# Mutating a minibinder against a Bacteroidota peptidase C-terminal domain protein

The target is a peptidase C-terminal archaeal/bacterial domain-containing protein from Bacteroidota.

Target sequence: MLKNSFNLSITLLLLLGGLWSCEEVTDCLNGNYQNLEVVENTYTGRIEVTSRESDPGGDFYGNGDSGTYSFAWVNSHPTADVNFDITTPTGSVQMIIKDCQGVEVLNQTRSAGGNDTFSGVTRRGSAGTWLVSLIFTDFDGDGSYSLSPGD

Starting binder sequence: SEREELEEIFKQLKEVVLEMWNQGLSKDKLKALFSILADMVARKAKQKGYSLELAYELFQEFIEDVYEALDGEVDEEFLEDAMEYVEDIFEAAQ

A model of the two together, with the target as the first chain:
């Protein structure tokens, strides 16, 4: 329903001068997910969401827990600032972020030992509805993540 | 002229954006739409040899026109955020 209405509007944009990619606008605005909607949660540990609007964030905890926690995020910018850190004696957490067209803009794994913190900016993608995934493997500690639109 | 062409495009874009809003576009998606359109306009203006400064000036007017047409449905913080993200996009295109 919304897809058909937006397709008509995007068709009008193309008629106005050929400046636009109809598919990019459609893919990034007409996705099936609402902002901060949980898309997948098979993680057996605990996640405490601390922010769910323009700056998503949360804390996570595990006792040898595994699984995937994924959510949609409407990002108003083509990049994101990411902070992601853990403290764990064993296991790992991988963060994968895909833009609204499915382009992987971040893929970072943090694990037990000295590789426990990431702070940085994603690769450039397209603004719109992004998919953020946390993938836990035998995670036996705690950690946090935060995201904001990039600069 | 390039100014006249861009002005006509932005007048028609305003109509389309307002129709999308009336069809239920969320505030978050409207903000993202401005960024998507800014990136597309900046790329196309550069490809055509049009002034990025002119394109940016007219884009700001377009955002202001949409904001005014929404008449309080979004607040000043929304406008400030949209302008900031669009400025960053046009600066990166330089």
């Amino acid at each position: 329903m919304l897809k058909n209405s937006f397709n008509l509007s995007i068709t009008l944009l193309l008629l106005l001068g050929g400046l636009w990619s109809c598919e990019e606008v459609t893919d990034c605005l007409n996705g099936n997910y609402q902002n901060l909607e949980v898309v997948e949660n098979t993680y057996t540990g605990r996640i405490e969401v601390t922010s769910r609007e323009s700056d998503p964030g949360g804390d996570f905890y595990g006792n040898g827990d595994s699984g995937t926690y994924s959510f949609a995020w409407v990002n108003s910018h083509p990049t994101a600032d990411v902070n992601f850190d853990i403290t764990t004696p064993t296991g790992s957490v991988q963060m994968i972020i895909k833009d609204c067209q499915g382009v992987e803009v971040l893929n970072q794994t943090r694990s037990a030992g000295g590789n426990d913190t990431f702070s940085g900016v994603t690769r450039r993608g397209s603004a719109g509805t992004w998919l953020v995934s946390l993938i836990f493997t035998d995670f036996d500690g705690d950690g946090s993540y935060s995201l904001s639109p990039g600069d | 002229s390039e100014r006249e062409e861009l002005e006509e495009i932005f007048k028609q874009l305003k109509e389309v954006v307002l129709e999308m809003w009336n069809q239920g576009l969320s505030k978050d998606k409207l903000k993202a739409l401005f960024s998507i359109l800014a990136d597309m306009v900046a790329r196309k203006a550069k490809q055509k040899g049009y002034s990025l400064e002119l394109a940016y000036e007219l884009f700001q007017e377009f955002i202001e026109d949409v904001y005014e047409a929404l008449d309080g449905e979004v607040d000043e913080e929304f406008l400030e955020d949209a302008m900031e993200y669009v400025e960053d996009i046009f600066e990166a295109a330089q």

All structures and effects described here come from comparing computed models, not from measurement.

## 1. Ala32Leu + Asp88Asn

Binder Ala32, in helix 2, grazes target Val74, Asn75, Ser76, Ala127 and Gly128. Binder Asp88, in helix 4, lies at the edge of target His77 and Asp151. The pair is flagged for a predicted loss of affinity, and the starting sequence remains the working design.

Leu32 meets target Leu29, Val74 and Gly128, and Asn88 hydrogen-bonds to target His77. However, binder Asp28 and Lys29 leave target Val74, and Asp28 loses its bond to target Asn35. The new contacts may come at their neighbours' expense.

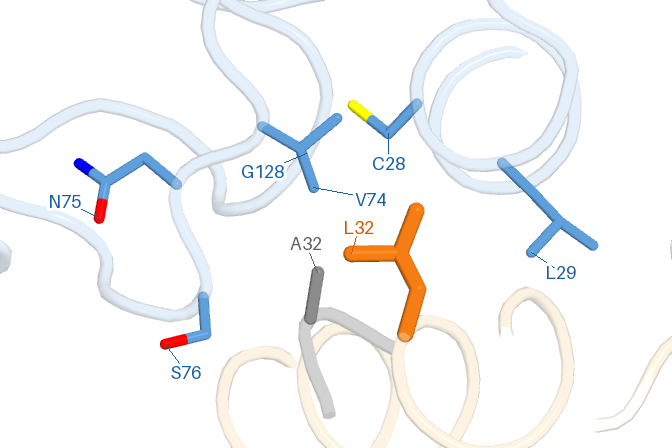
Ala32Leu, with the old side chain gray, the new one orange and target residues, including Leu29, Val74 and Gly128, blue. Dashes in these pictures mark polar contacts in a single prediction; the discussion ignores those that don't recur across predictions.

## 2. Leu33Arg

Binder Leu33, in helix 2, rests against target Leu29. The binder with Leu33Arg is predicted to fall far short of the working design and is dropped.

It cannot be placed reliably on the target. A likely cause is the cost of bringing a charged group against a hydrocarbon surface.

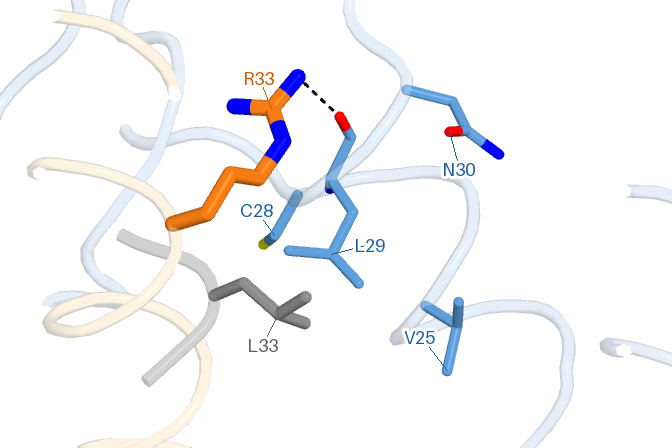
Leu33Arg with target Val25, Cys28, Leu29 and Asn30.

## 3. Ile36Asp + Ile89Lys

Binder Ile36, in helix 2, contacts target Val25, Leu29 and Ala127, while Ile89, in helix 4, covers target Pro78. The variant shows greatly reduced predicted binding and is discarded.

No dependable arrangement emerges. Both mutations put charge at nonpolar contacts, so either could be responsible.

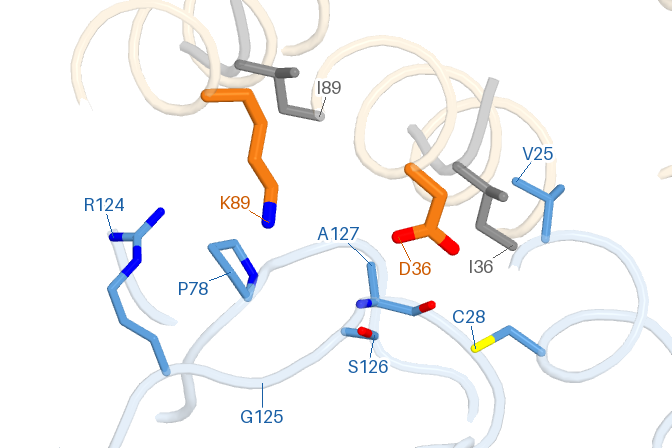
Ile36Asp + Ile89Lys with target residues including Val25, Pro78 and Ala127.

## 4. Ala32Asn

Binder Ala32, lightly touching target Val74 to Ser76, Ala127 and Gly128, now changes alone. As a result of Ala32Asn, much predicted affinity is lost, and alanine stays.

The binding geometry becomes uncertain. The site probably lacks the room or the hydrogen-bond partners that an amide needs.

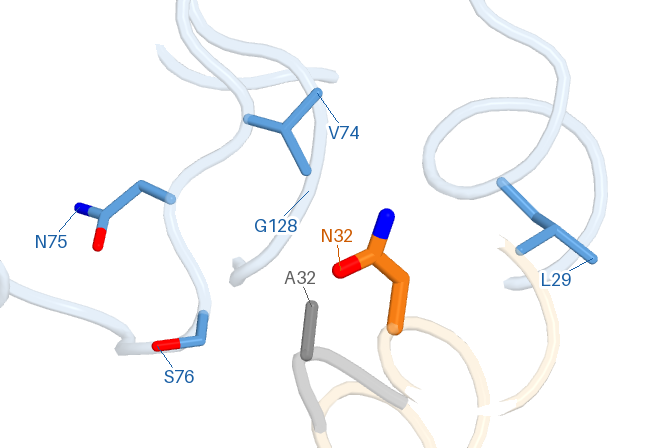
Ala32Asn with target Leu29, Val74, Asn75, Ser76 and Gly128.

## 5. Asp39Arg

Binder Asp39, in helix 2, forms a salt bridge with target Arg124 but also lies near the like-charged target Glu24. Asp39Arg is flagged for a predicted affinity loss and is not kept.

Arg39 reaches target Pro78, but its positive charge now sits beside Arg124. Turning that attraction into repulsion appears to outweigh any relief near Glu24.

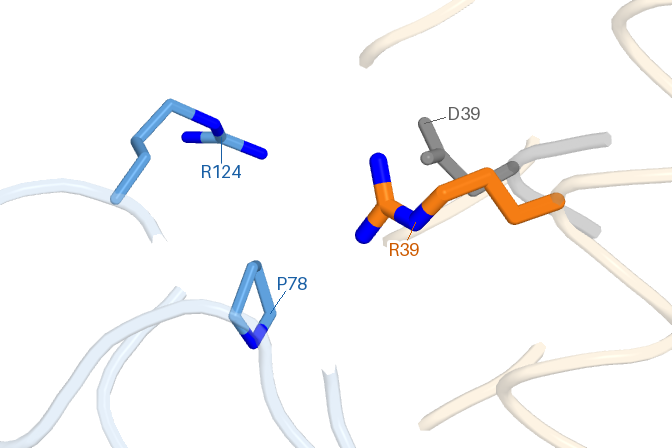
Asp39Arg with target Pro78 and Arg124.

## 6. Arg43Asn + Asp88Arg

Binder Arg43, in helix 2, makes a salt bridge to target Glu24, and binder Asp88 skims target His77 and Asp151. The binder with both mutations is predicted to underperform the working design and is set aside.

Arg88 pairs with Asp151, while Asn43 has no lasting partner. Binder Met40 also leaves target Val25, and binder Tyr85 leaves target Ser76. The new salt bridge seemingly fails to repay these losses.

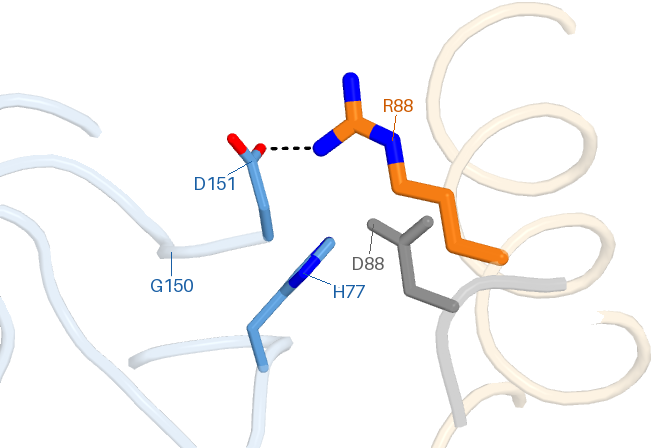
Asp88Arg with target His77, Gly150 and Asp151.

## 7. Gln12Glu + Phe78Val

Binder Gln12, in helix 1, lies against target Leu16, while binder Phe78, in helix 4, has no consistent target contact. The variant shows greatly improved predicted binding and becomes the working design.

Glu12 contacts target Leu15, and Val78 stays off the interface. Binder Ile36 gains target Cys28, while binder Asp28 loses its bond to target Asn35. These small changes do not explain so large a gain, and neither mutation can be credited alone.

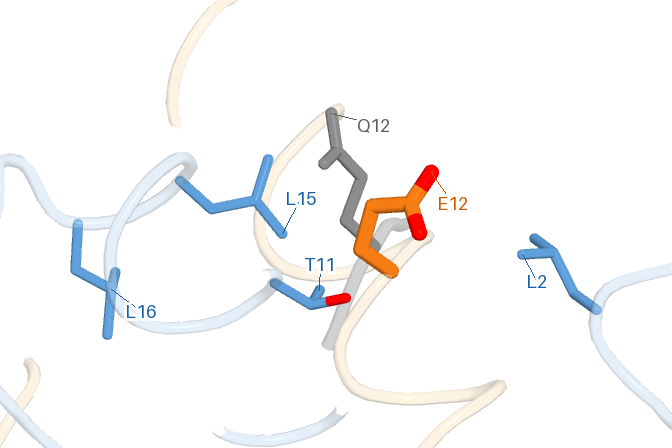
Gln12Glu with target Leu2, Thr11, Leu15 and Leu16.

## 8. Lys27Phe + Leu37Ile

In binder helix 2, Lys27 has no regular target partner and Leu37 only brushes target Trp20. With these mutations, predicted affinity drops sharply, so neither is retained.

Neither new side chain engages the target. The binder repositions, its Ile36 leaving target Cys28 and its Val41 and Lys44 leaving Trp20. The effect may be indirect, through the seating of helix 2.

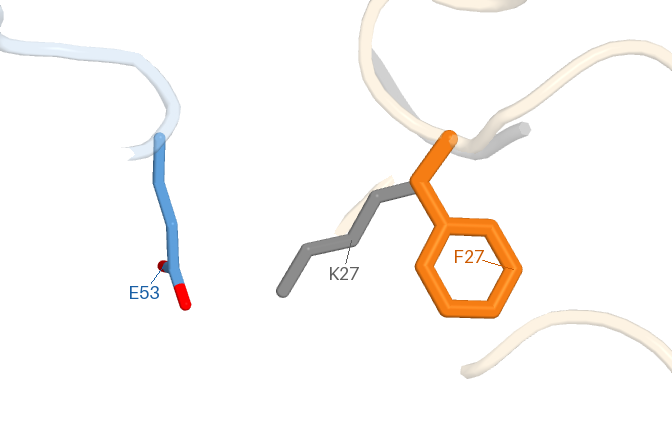
Lys27Phe with target Glu53.

## 9. Glu19Tyr + Ser35Lys

Binder Glu19, in helix 1, makes no persistent target contact, while Ser35, in helix 2, hydrogen-bonds to the backbone of target Ser76. The pair is flagged for a large predicted affinity loss and is dropped.

The complex has no trustworthy geometry. A long lysine plausibly cannot reproduce serine's close backbone bond, although Tyr19 may contribute.

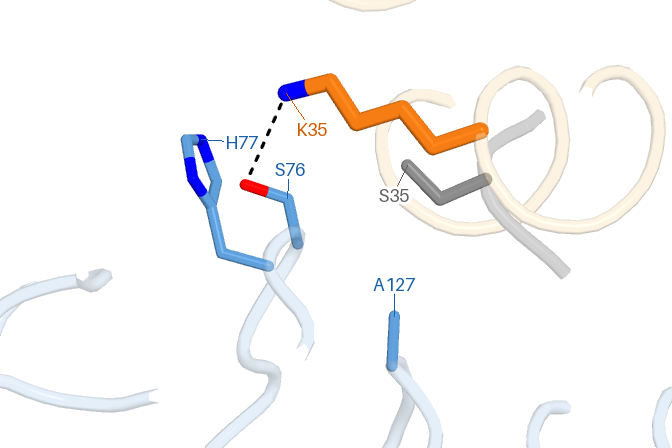
Ser35Lys with target Ser76, His77 and Ala127.

## 10. Ala32Val

Binder Ala32 sits just within reach of target Leu29, Val74 to Ser76, Ala127 and Gly128. The binder with Ala32Val is predicted to bind far more weakly than the working design, which stands.

Val32 contacts Leu29, but binder Lys29 loses target Val74. Even a small branched side chain may hinder close approach here, and valine also suits a helix less well than alanine.

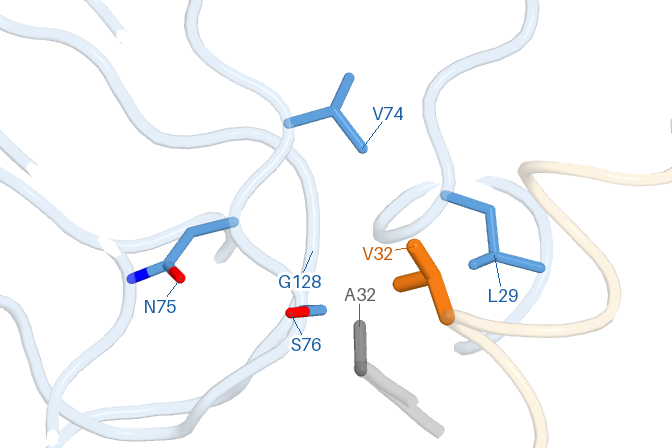
Ala32Val with target Leu29, Val74, Asn75, Ser76 and Gly128.

## 11. Ala32Val + Leu33Val

Binder Ala32 grazes the patch around target Val74, and binder Leu33 leans on target Leu29. The double-valine variant shows much reduced predicted binding and is discarded.

The binder settles differently, with Val32 on target Val74 and Val33 on target Leu29. Contacts appear elsewhere, but binder Lys29 loses its packing against both those residues, and binder Met40 leaves target Trp20. Shortening the neighbour apparently does not rescue valine at position 32.

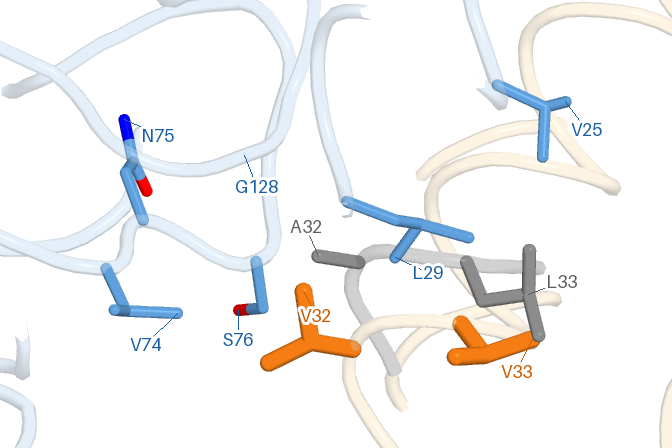
Ala32Val + Leu33Val with target residues including Val25, Leu29 and Val74.

## 12. Lys44Met

Binder Lys44, in helix 2, lies against target Leu19 and Trp20. As a result of Lys44Met, predicted affinity is gained, and the mutation joins the working design.

Met44 itself holds no stable contact. Binder Arg43 takes over from binder Val41 against target Trp20, and binder Ile36 leaves target Cys28. Removing a charge beside a hydrophobic stretch may help, but the contacts give no clear explanation.

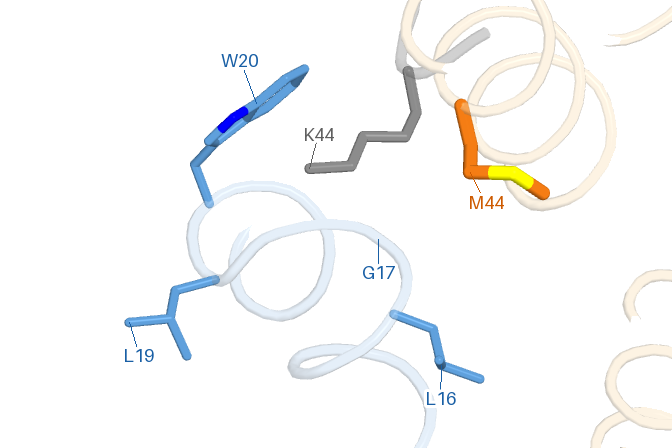
Lys44Met with target Leu16, Gly17, Leu19 and Trp20.

## 13. Glu15Pro + Tyr85Asn

Binder Glu15, in helix 1, has no sustained target contact, while Tyr85, in helix 4, lies across target Ser76, His77 and Pro149. The pair is flagged for a predicted affinity gain, and both mutations enter the working design.

The binder changes its seating. Asn85 hydrogen-bonds to the backbone and side chain of Ser76 and still touches His77, plausibly suiting this polar loop better than a bulky ring. Pro15 does not engage the target, but proline can bend a helix, so the credit cannot be assigned.

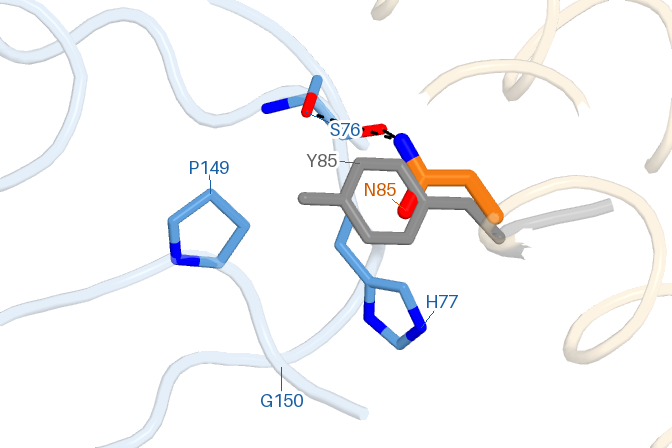
Tyr85Asn with target Ser76, His77, Pro149 and Gly150.

## 14. Asn85Gln

Binder Asn85 bonds to the backbone and side chain of target Ser76 and rests on target His77. The binder with Asn85Gln is predicted to underperform the working design by a wide margin, so asparagine stays.

Gln85 hydrogen-bonds to Ser76 and His77, but the backbone bond disappears, as does a bond that binder Asp88 makes to His77 in the working design. The extra methylene probably moves the amide out of register with this network.

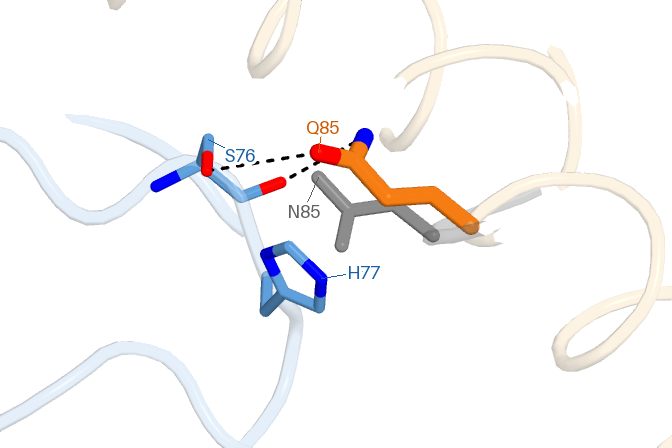
Asn85Gln with target Ser76 and His77.

## 15. Ala32Gln + Leu37Arg

Binder Ala32 now nestles against target Ala127, and binder Leu37 has no enduring target contact. The variant shows sharply reduced predicted binding and is set aside.

No reliable binding mode is found. Crowding at position 32 would agree with earlier trials, though a charge at 37 could also be costly.

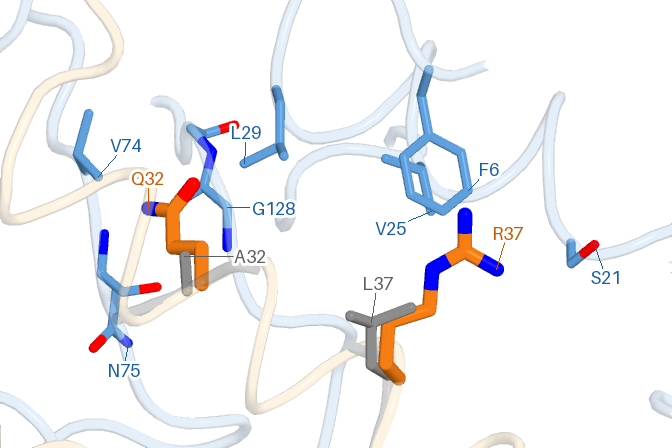
Ala32Gln + Leu37Arg overlaid on the earlier design's pose, with target residues including Val25, Leu29 and Val74.

## 16. Ser35Gly

Binder Ser35 hydrogen-bonds to the backbone of target Ser76. As a result of Ser35Gly, a great deal of predicted affinity is lost, and serine is retained.

Gly35 has no hold on the target. Binder Ile36 gains target Trp20, but binder Asn85 and Asp88 lose bonds to target Ser76 and His77, and binder Ile89 leaves target Pro78. Serine seems to position this loop for helix 4, and glycine may also loosen helix 2.

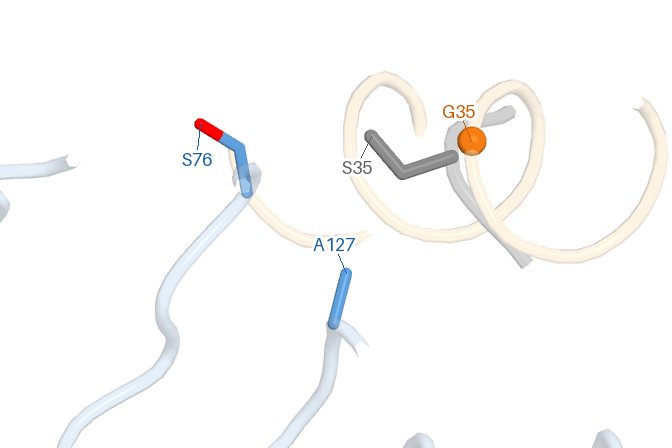
Ser35Gly with target Ser76 and Ala127.

## 17. Asp88Ile

Binder Asp88 hydrogen-bonds to target His77. Asp88Ile is flagged for a large predicted affinity loss and is not adopted.

Ile88 lies against target Asp151, while binder Asn85 gains a bond to His77 and binder Met40 reaches target Leu13. These additions probably cannot offset replacing a hydrogen bond with hydrocarbon beside a carboxylate.

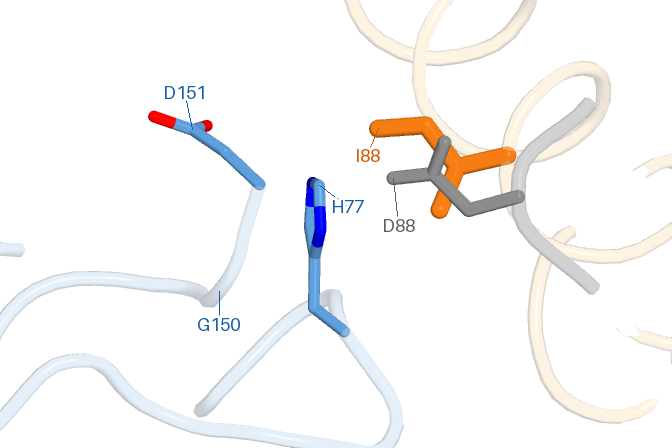
Asp88Ile with target His77, Gly150 and Asp151.

## The resulting design and what the target favors

The best design carries Gln12Glu + Glu15Pro + Lys44Met + Phe78Val + Tyr85Asn. Its interface is modelled with confidence, and it is predicted to bind far better than the starting design.

Final binder sequence: SEREELEEIFKELKPVVLEMWNQGLSKDKLKALFSILADMVARMAKQKGYSLELAYELFQEFIEDVYEALDGEVDEEVLEDAMENVEDIFEAAQ

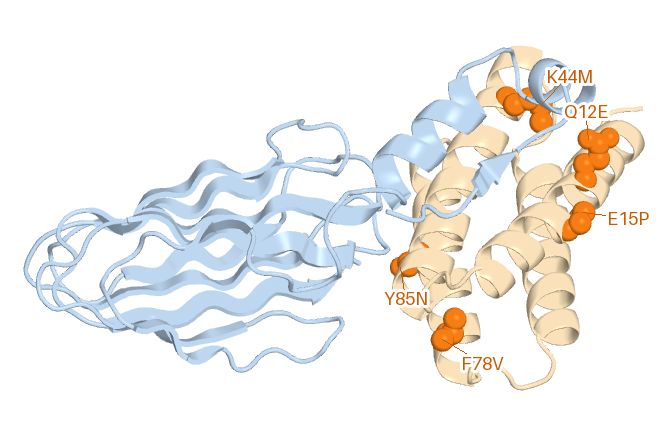
The final complex, with the target pale blue, the binder pale orange and side chains that differ from the start as orange spheres.

The predictions favor a close, nonpolar fit along binder helix 2: alanine at 32 against target Ala127, and hydrophobic residues at 33 and 36 against target Leu29. Binder Asp28 and Lys29 flank this patch at target Val74. Binder Ile9, Glu12, Met40 and Met44 meet the target's hydrophobic stretch from Leu12 to Trp20, with methionine preferred to lysine at 44.

At the target loop from Ser76 to Pro78, the predictions favor short polar side chains on the binder. Ser35 and Asn85 bond to the Ser76 backbone and Asp88 bonds to His77, while the nonpolar Ile89 covers Pro78.

The binder changes they disfavor are enlarging position 32, placing charge in the nonpolar patch, reversing the charge at 39, replacing Ser35, lengthening Asn85 to glutamine and making position 88 hydrophobic. New contacts that disturb this arrangement tend to lower predicted affinity.